Target, a rhodanese domain-containing protein: MIKILTLPEFKAQIENKPVQLLDVRTEMEYDLGKIEGSTLINVQSSDFEELAAQKVNLDEPIYLYCRSGMRSQIAAKLLENIGAKEIYDLQGGYVSWIQNNK

Starting binder, a nanobody: QVQLQESGGGLVQPGGSLRLSCAASGFTSDSSLMSWVRQAPGEGREWVSSIYVGSGTTYYDDSVKGRFTIARDNVKNTLYLLMDSLKSDDTAVYYCTTVVSEPDDGESLDVWGQGTQVTVSS

A model of the two together, with the target as the first chain:
Amino acid sequence: MIKILTLPEFKAQIENKPVQLLDVRTEMEYDLGKIEGSTLINVQSSDFEELAAQKVNLDEPIYLYCRSGMRSQIAAKLLENIGAKEIYDLQGGYVSWIQNNK
Amino acid sequence: QVQLQESGGGLVQPGGSLRLSCAASGFTSDSSLMSWVRQAPGEGREWVSSIYVGSGTTYYDDSVKGRFTIARDNVKNTLYLLMDSLKSDDTAVYYCTTVVSEPDDGESLDVWGQGTQVTVSS
Repeated sequence: MIKILTLPEFKAQIENKPVQLLDVRTEMEYDLGKIEGSTLINVQSSDFEELAAQKVNLDEPIYLYCRSGMRSQIAAKLLENIGAKEIYDLQGGYVSWIQNNK
Repeated sequence: QVQLQESGGGLVQPGGSLRLSCAASGFTSDSSLMSWVRQAPGEGREWVSSIYVGSGTTYYDDSVKGRFTIARDNVKNTLYLLMDSLKSDDTAVYYCTTVVSEPDDGESLDVWGQGTQVTVSS
């Protein structure tokens, strides 16, 4: 199951408990700014599925984001292919997140 | 700067075939995942297929599996989408896309082509 959450929905769900939070952007983007508590797994890297299988519990909810939404939609499909059950994607990505923290 | 240009769209009957091309100029080594995305009139963009340039690993949306094939020619820096068994629901503008990193500020950009129209009707 893949569901796109609005910024308020996403924020409320990740702030209330420890969650699996993935940043699927590049390392350079991550170094310049990220959502606190996120783990970087770059969807542009061909080892994405291998790293996800090692670092993520596929039977638990996964929260993910990219810069603006497209890469994270692709990442969600790839995660579902390897057996992820419950995936939440941030609508508008990191750009939306930082606009609300100014 | 990477620029993408799609071609090969057209009008085709149901069950027909088309090959789309996406020519990349200004190629950089930073682009490792290339994708096709489509948009029907009045609808949101829908992911179709992706390929990792290095490994050659391919992915498809369930709606196109078995009918579409993504491929890349690394020598020509050209991305292809071979579409067989076309249906009316495949009618859309097809875009190729990738992500590149800017050298000066480290910002990554989504790069999109202009799109090519595919129309499937009898």

The site combined target loops around T26, V43 to S46 and R67 with helices bearing E29, E49, E50 and the stretch from M70 to I82. The binder's CDR2 lay against target S45, S46, E49 and L78, its CDR3 reached T26, E29 and R71, and its framework covered M70, I74 and K77. Numbering is sequential along each chain and follows no antibody scheme. Every structure and binding outcome here was computed, not measured.

The first design paired Y52F with G106H and lost predicted affinity. Binder Y52 had hydrogen-bonded to the backbone of target V43 and S45, while G106 only grazed target M28 and L32. The variant could not be placed reliably, and the pairing left each substitution's share unclear.

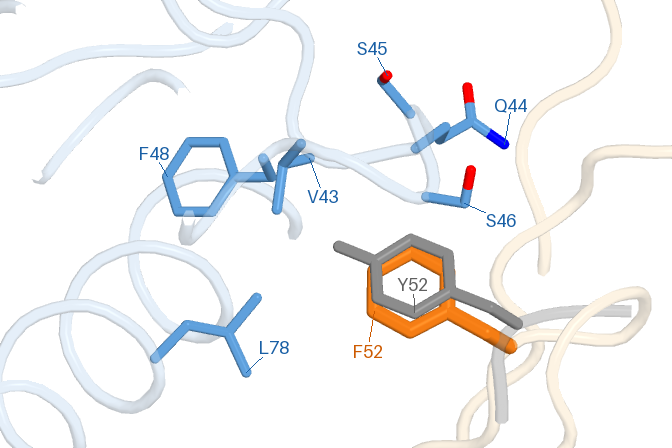
Y52F beside target V43 to S46 and L78, with the old side chain gray, the new one orange and target residues blue. Each close-up shows one of several predicted models, with close polar atoms joined by dashes; the discussion ignores those that don't recur across predictions.

When Y52F alone was introduced into the template, meaning the best design so far, predicted binding declined. The pose was again uncertain. Phenylalanine keeps the ring but lacks the hydroxyl, suggesting that the hydrogen bonds to the target backbone helped seat CDR2.

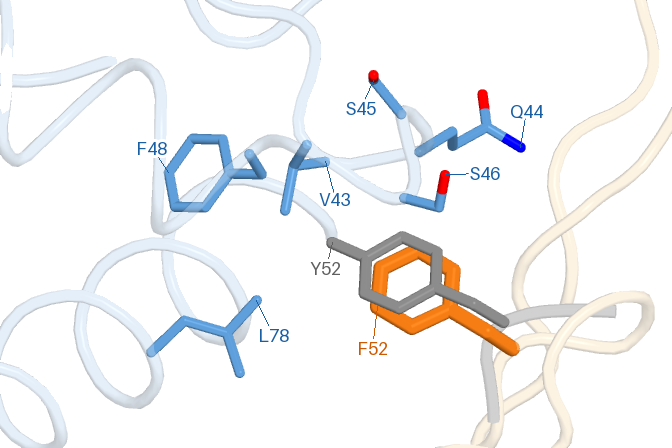
Y52F with target V43 to S46, F48 and L78.

After L33P, modelled binding moved sharply downward. The leucine had rested against target Q44, and no dependable pose emerged without it. Proline may have both removed that packing and distorted CDR1.

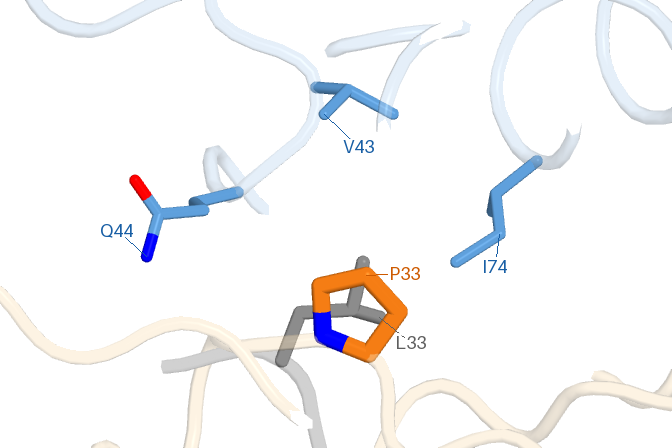
L33P with target V43, Q44 and I74.

The Y52S variant was predicted to bind far less tightly than the template, and its placement was unresolved. Serine has a hydroxyl, but was probably too short to reach the target backbone or replace the ring against target S45, S46 and L78.

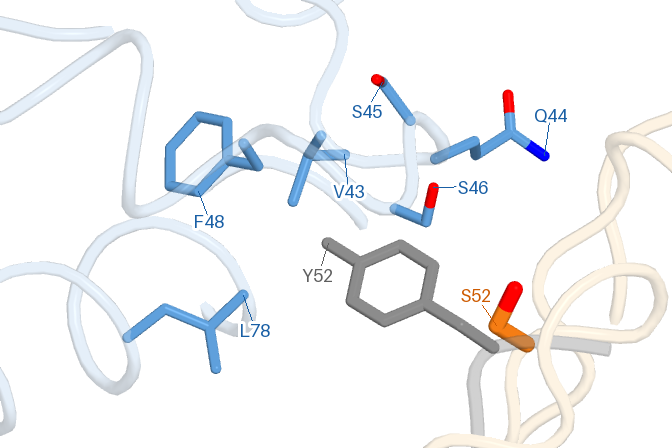
Y52S with target V43 to S46 and L78.

With S50G, the computed grip was no tighter or looser than before. A marginal contact with target I74 disappeared, as did binder Y52's packing against target L78, apparently at little cost. The template kept its serine.

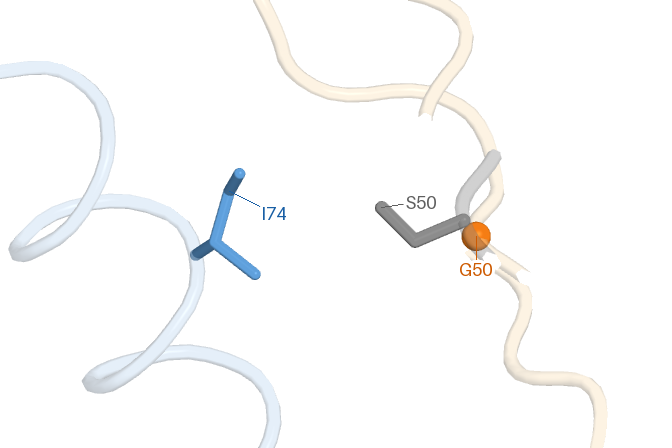
S50G beside target I74.

For the binder carrying T57R and S108A, predicted association was favored over the template. Binder T57 had made no lasting contact, whereas the long, positive arginine formed salt bridges with target E49 and E50. A108 gave up the serine's hydrogen bond to target T26 but stayed against E29. The salt bridges seemed the likelier cause, though neither substitution was tested alone. Both were carried forward.

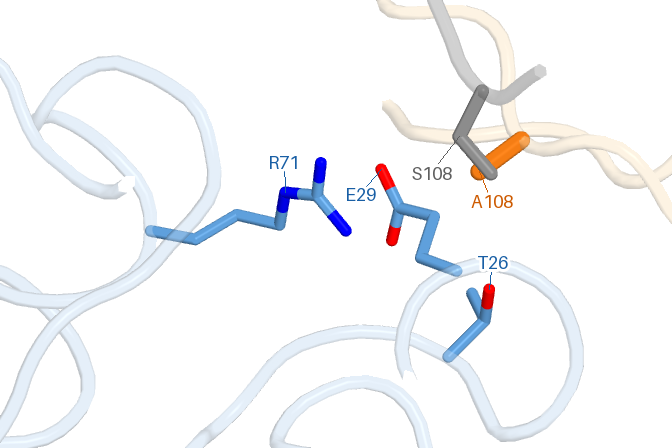
S108A with target T26, E29 and R71.

As a result of V99A and S101I, predicted affinity was gained. The smaller A99 stayed against target R71 and made a backbone hydrogen bond to Q44, while I101 packed against target T26, which serine had only brushed. The backbones of binder Y60 and G106 gained hydrogen bonds to target N81 and T26, respectively, although some packing was lost elsewhere. CDR3 may have settled more closely onto the surface. Both substitutions joined the template.

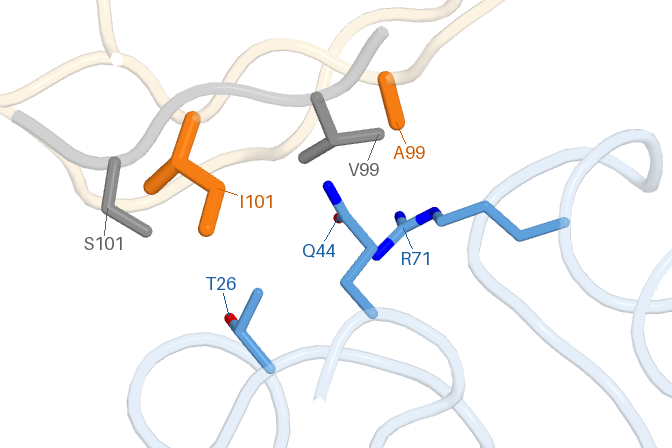
V99A and S101I with target T26, Q44 and R71.

When I101Y and A108E were introduced, modelled binding declined. Y101 lay against target M28 instead of T26. E108 formed a salt bridge with target R71 but also approached the like-charged E29, and the backbone hydrogen bonds from binder A99 and G106 disappeared. Bulk or repulsion may have unseated the loop.

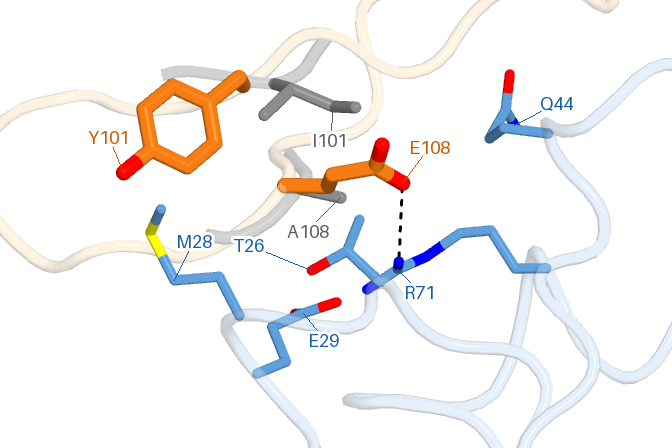
I101Y and A108E with target T26, M28, E29 and R71.

After Y52W and G106P, computed binding fell steeply. Tryptophan still covered target V43 to S46 but lost the hydrogen bond to V43 and the contact with L78. Proline, which has no backbone NH, met target L32 and lost the bond to T26. Binder R57 also let go of target E50, and new bonds from binder D110 to target S68 and R71 evidently did not compensate.

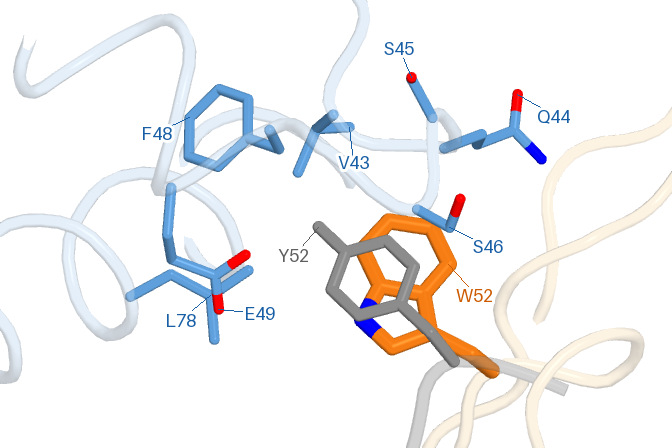
Y52W with target V43 to S46, E49 and L78.

Taken alone, E107I was predicted to bind more tightly than the template. It traded a salt bridge with target R67 for packing against the same residue. An exposed salt bridge often earns little after the cost of shedding water, so nonpolar contact may have been worth more, and removing an acid near target E29 may also have helped. I107 was kept.

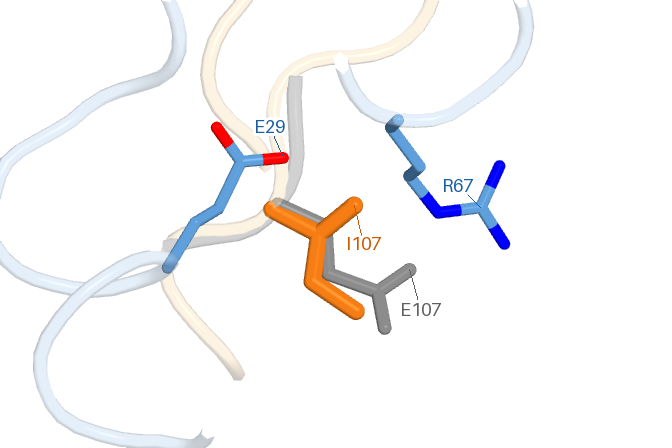
E107I with target E29 and R67.

With S55T and E102D, the modelled grip was about what it had been. Either side chain at binder position 55 only skimmed target S46, and neither acid at 102 engaged the target steadily. The template stayed as it was.

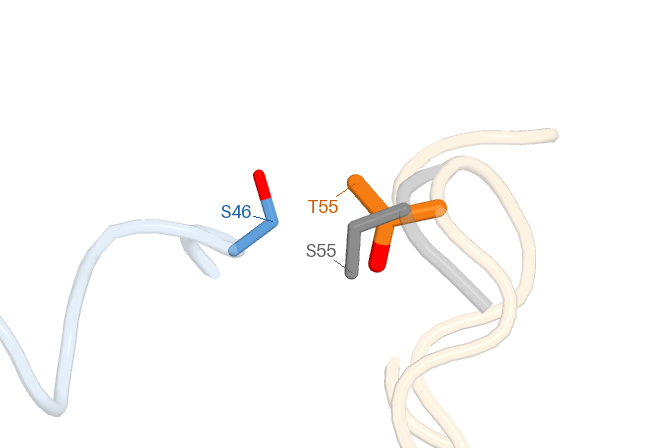
S55T beside target S46.

For the binder carrying S55P and R57E, predicted association was strongly disfavored. Proline packed against target S46, but the salt bridges to E49 and E50 were gone, along with binder Y60's bond to target N81. Charge reversal beside an acidic patch was the natural suspect, though proline may also have strained CDR2.

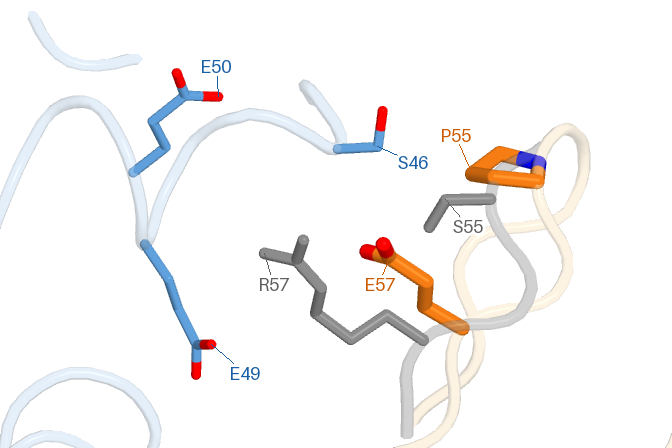
S55P and R57E with target S46, E49 and E50.

With S55T alone, predicted affinity was neither gained nor lost. The extra methyl group left the contact with target S46 marginal, and it was not adopted.

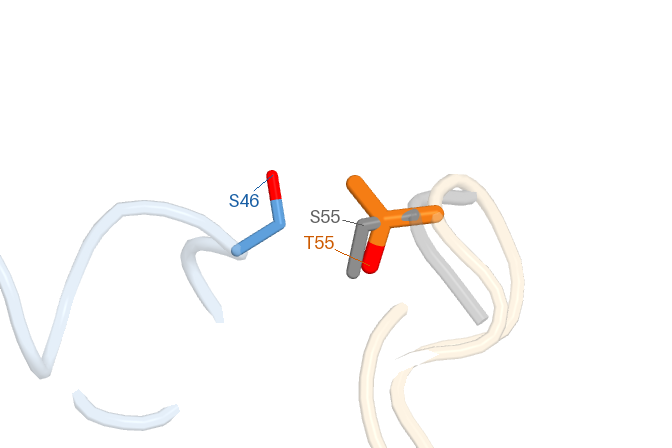
S55T next to target S46.

When S29F was introduced, predicted binding improved. Neither residue at this CDR1 position touched the target consistently, and binder S32 lost a hydrogen bond to the backbone of target Q44, so the contacts did not explain the gain. An effect on the loop's own shape was possible. F29 entered the template.

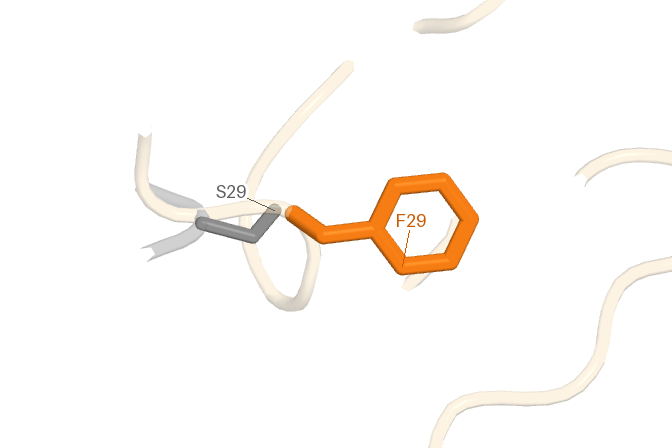
S29F, with no target residue near enough to draw.

After S55T on this new template, computed binding moved neither up nor down. Threonine again only brushed target S46, and serine was retained.

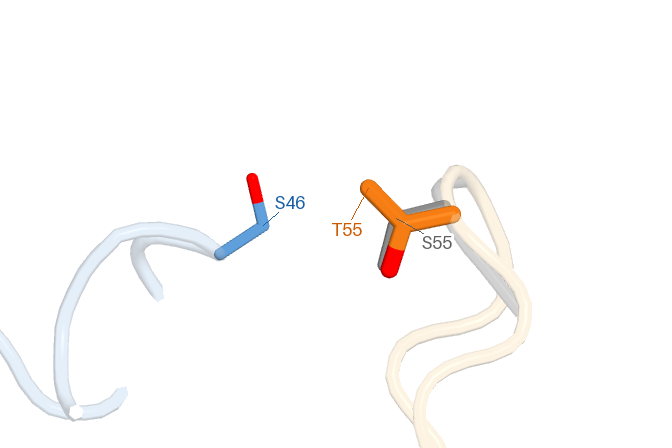
S55T and target S46.

By itself, E102D was expected to bind about as tightly as the template. Shortening this CDR3 acid neither made nor broke a steady target contact, and the substitution was left out.

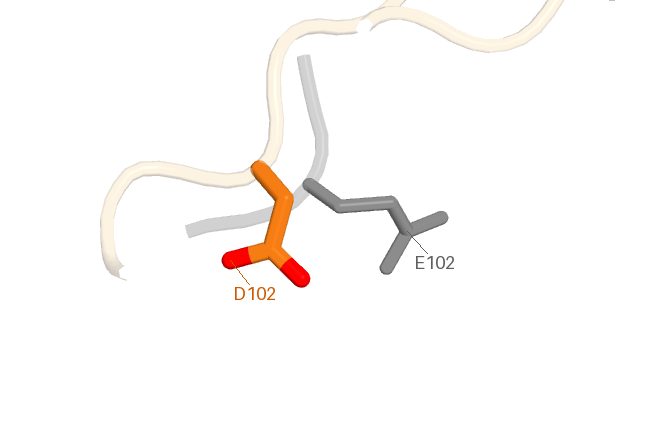
E102D, with no target residue within drawing range.

The Y52R variant's predicted grip was far looser than before. Arginine hydrogen-bonded to the backbone of target V43 and S45 and formed a salt bridge with E49, but lost the ring's packing against Q44 to S46 and L78. Binder L33, Y60 and I107 also lost contacts. Polar bonds alone apparently could not replace tyrosine's fit.

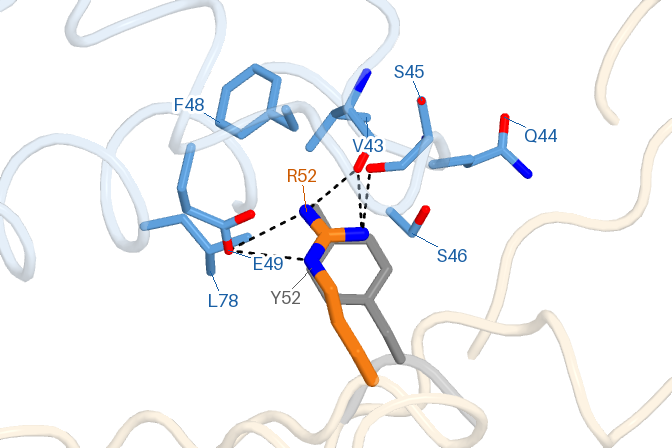
Y52R with target V43 to S46, E49 and L78.

For the binder carrying S50N and Y59E, modelled association was strongly disfavored. N50, like serine, hardly reached target I74 and L78. E59 still touched target L78, but lost the packing against N81 and replaced a hydrogen bond to E49 with a nearby like charge. Repulsion was a plausible cause, though Y59E was not tested alone.

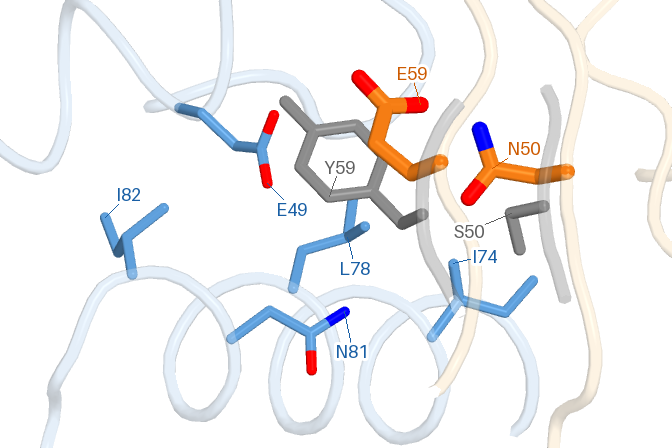
S50N and Y59E with target E49, I74, L78 and N81.

As a result of A108D, much predicted affinity was lost. The alanine's backbone had hydrogen-bonded to target E29 and R71. Aspartate touched both and formed a salt bridge with R71, but lost those backbone bonds and put its charge beside E29. As with glutamate here, the salt bridge seemed not to repay the cost.

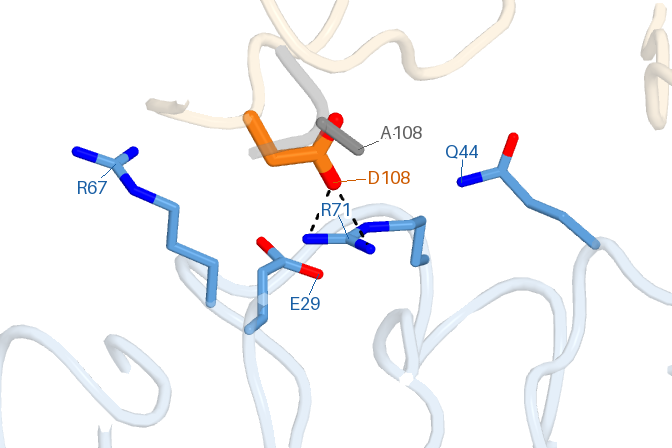
A108D with target E29, Q44, R67 and R71.

The best design overall carried S29F, T57R, V99A, S101I, E107I and S108A. Its interface was modelled with confidence, and it was predicted to bind far better than the starting nanobody.

Final sequence: QVQLQESGGGLVQPGGSLRLSCAASGFTFDSSLMSWVRQAPGEGREWVSSIYVGSGRTYYDDSVKGRFTIARDNVKNTLYLLMDSLKSDDTAVYYCTTAVIEPDDGIALDVWGQGTQVTVSS

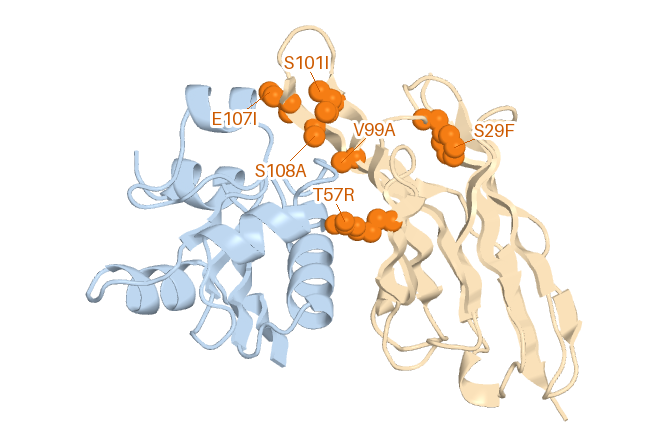
The whole final complex, with the target pale blue, the binder pale orange and side chains that differ from the start as orange spheres.

Against this target, the predictions favored a CDR2 with tyrosine at 52, supplying both a ring and a hydrogen bond to the backbone of target V43, together with arginine at 57 and tyrosine at 59 facing the acidic patch at target E49 and E50. In CDR3 they favored small residues at 99, 106 and 108, whose backbones bonded to target Q44, T26, E29 and R71, and isoleucines at 101 and 107 against target T26 and R67, although several of these preferences rested on paired substitutions. Binder W47 and W112 added framework packing against target K77 and M70, and binder F29 helped for no evident reason. Binder positions 50, 55 and 102 tolerated small changes. The predictions argued against replacing Y52, against proline at 33 and possibly 106, and against acids at 57, 59 or 108, where the target already presented negative charge.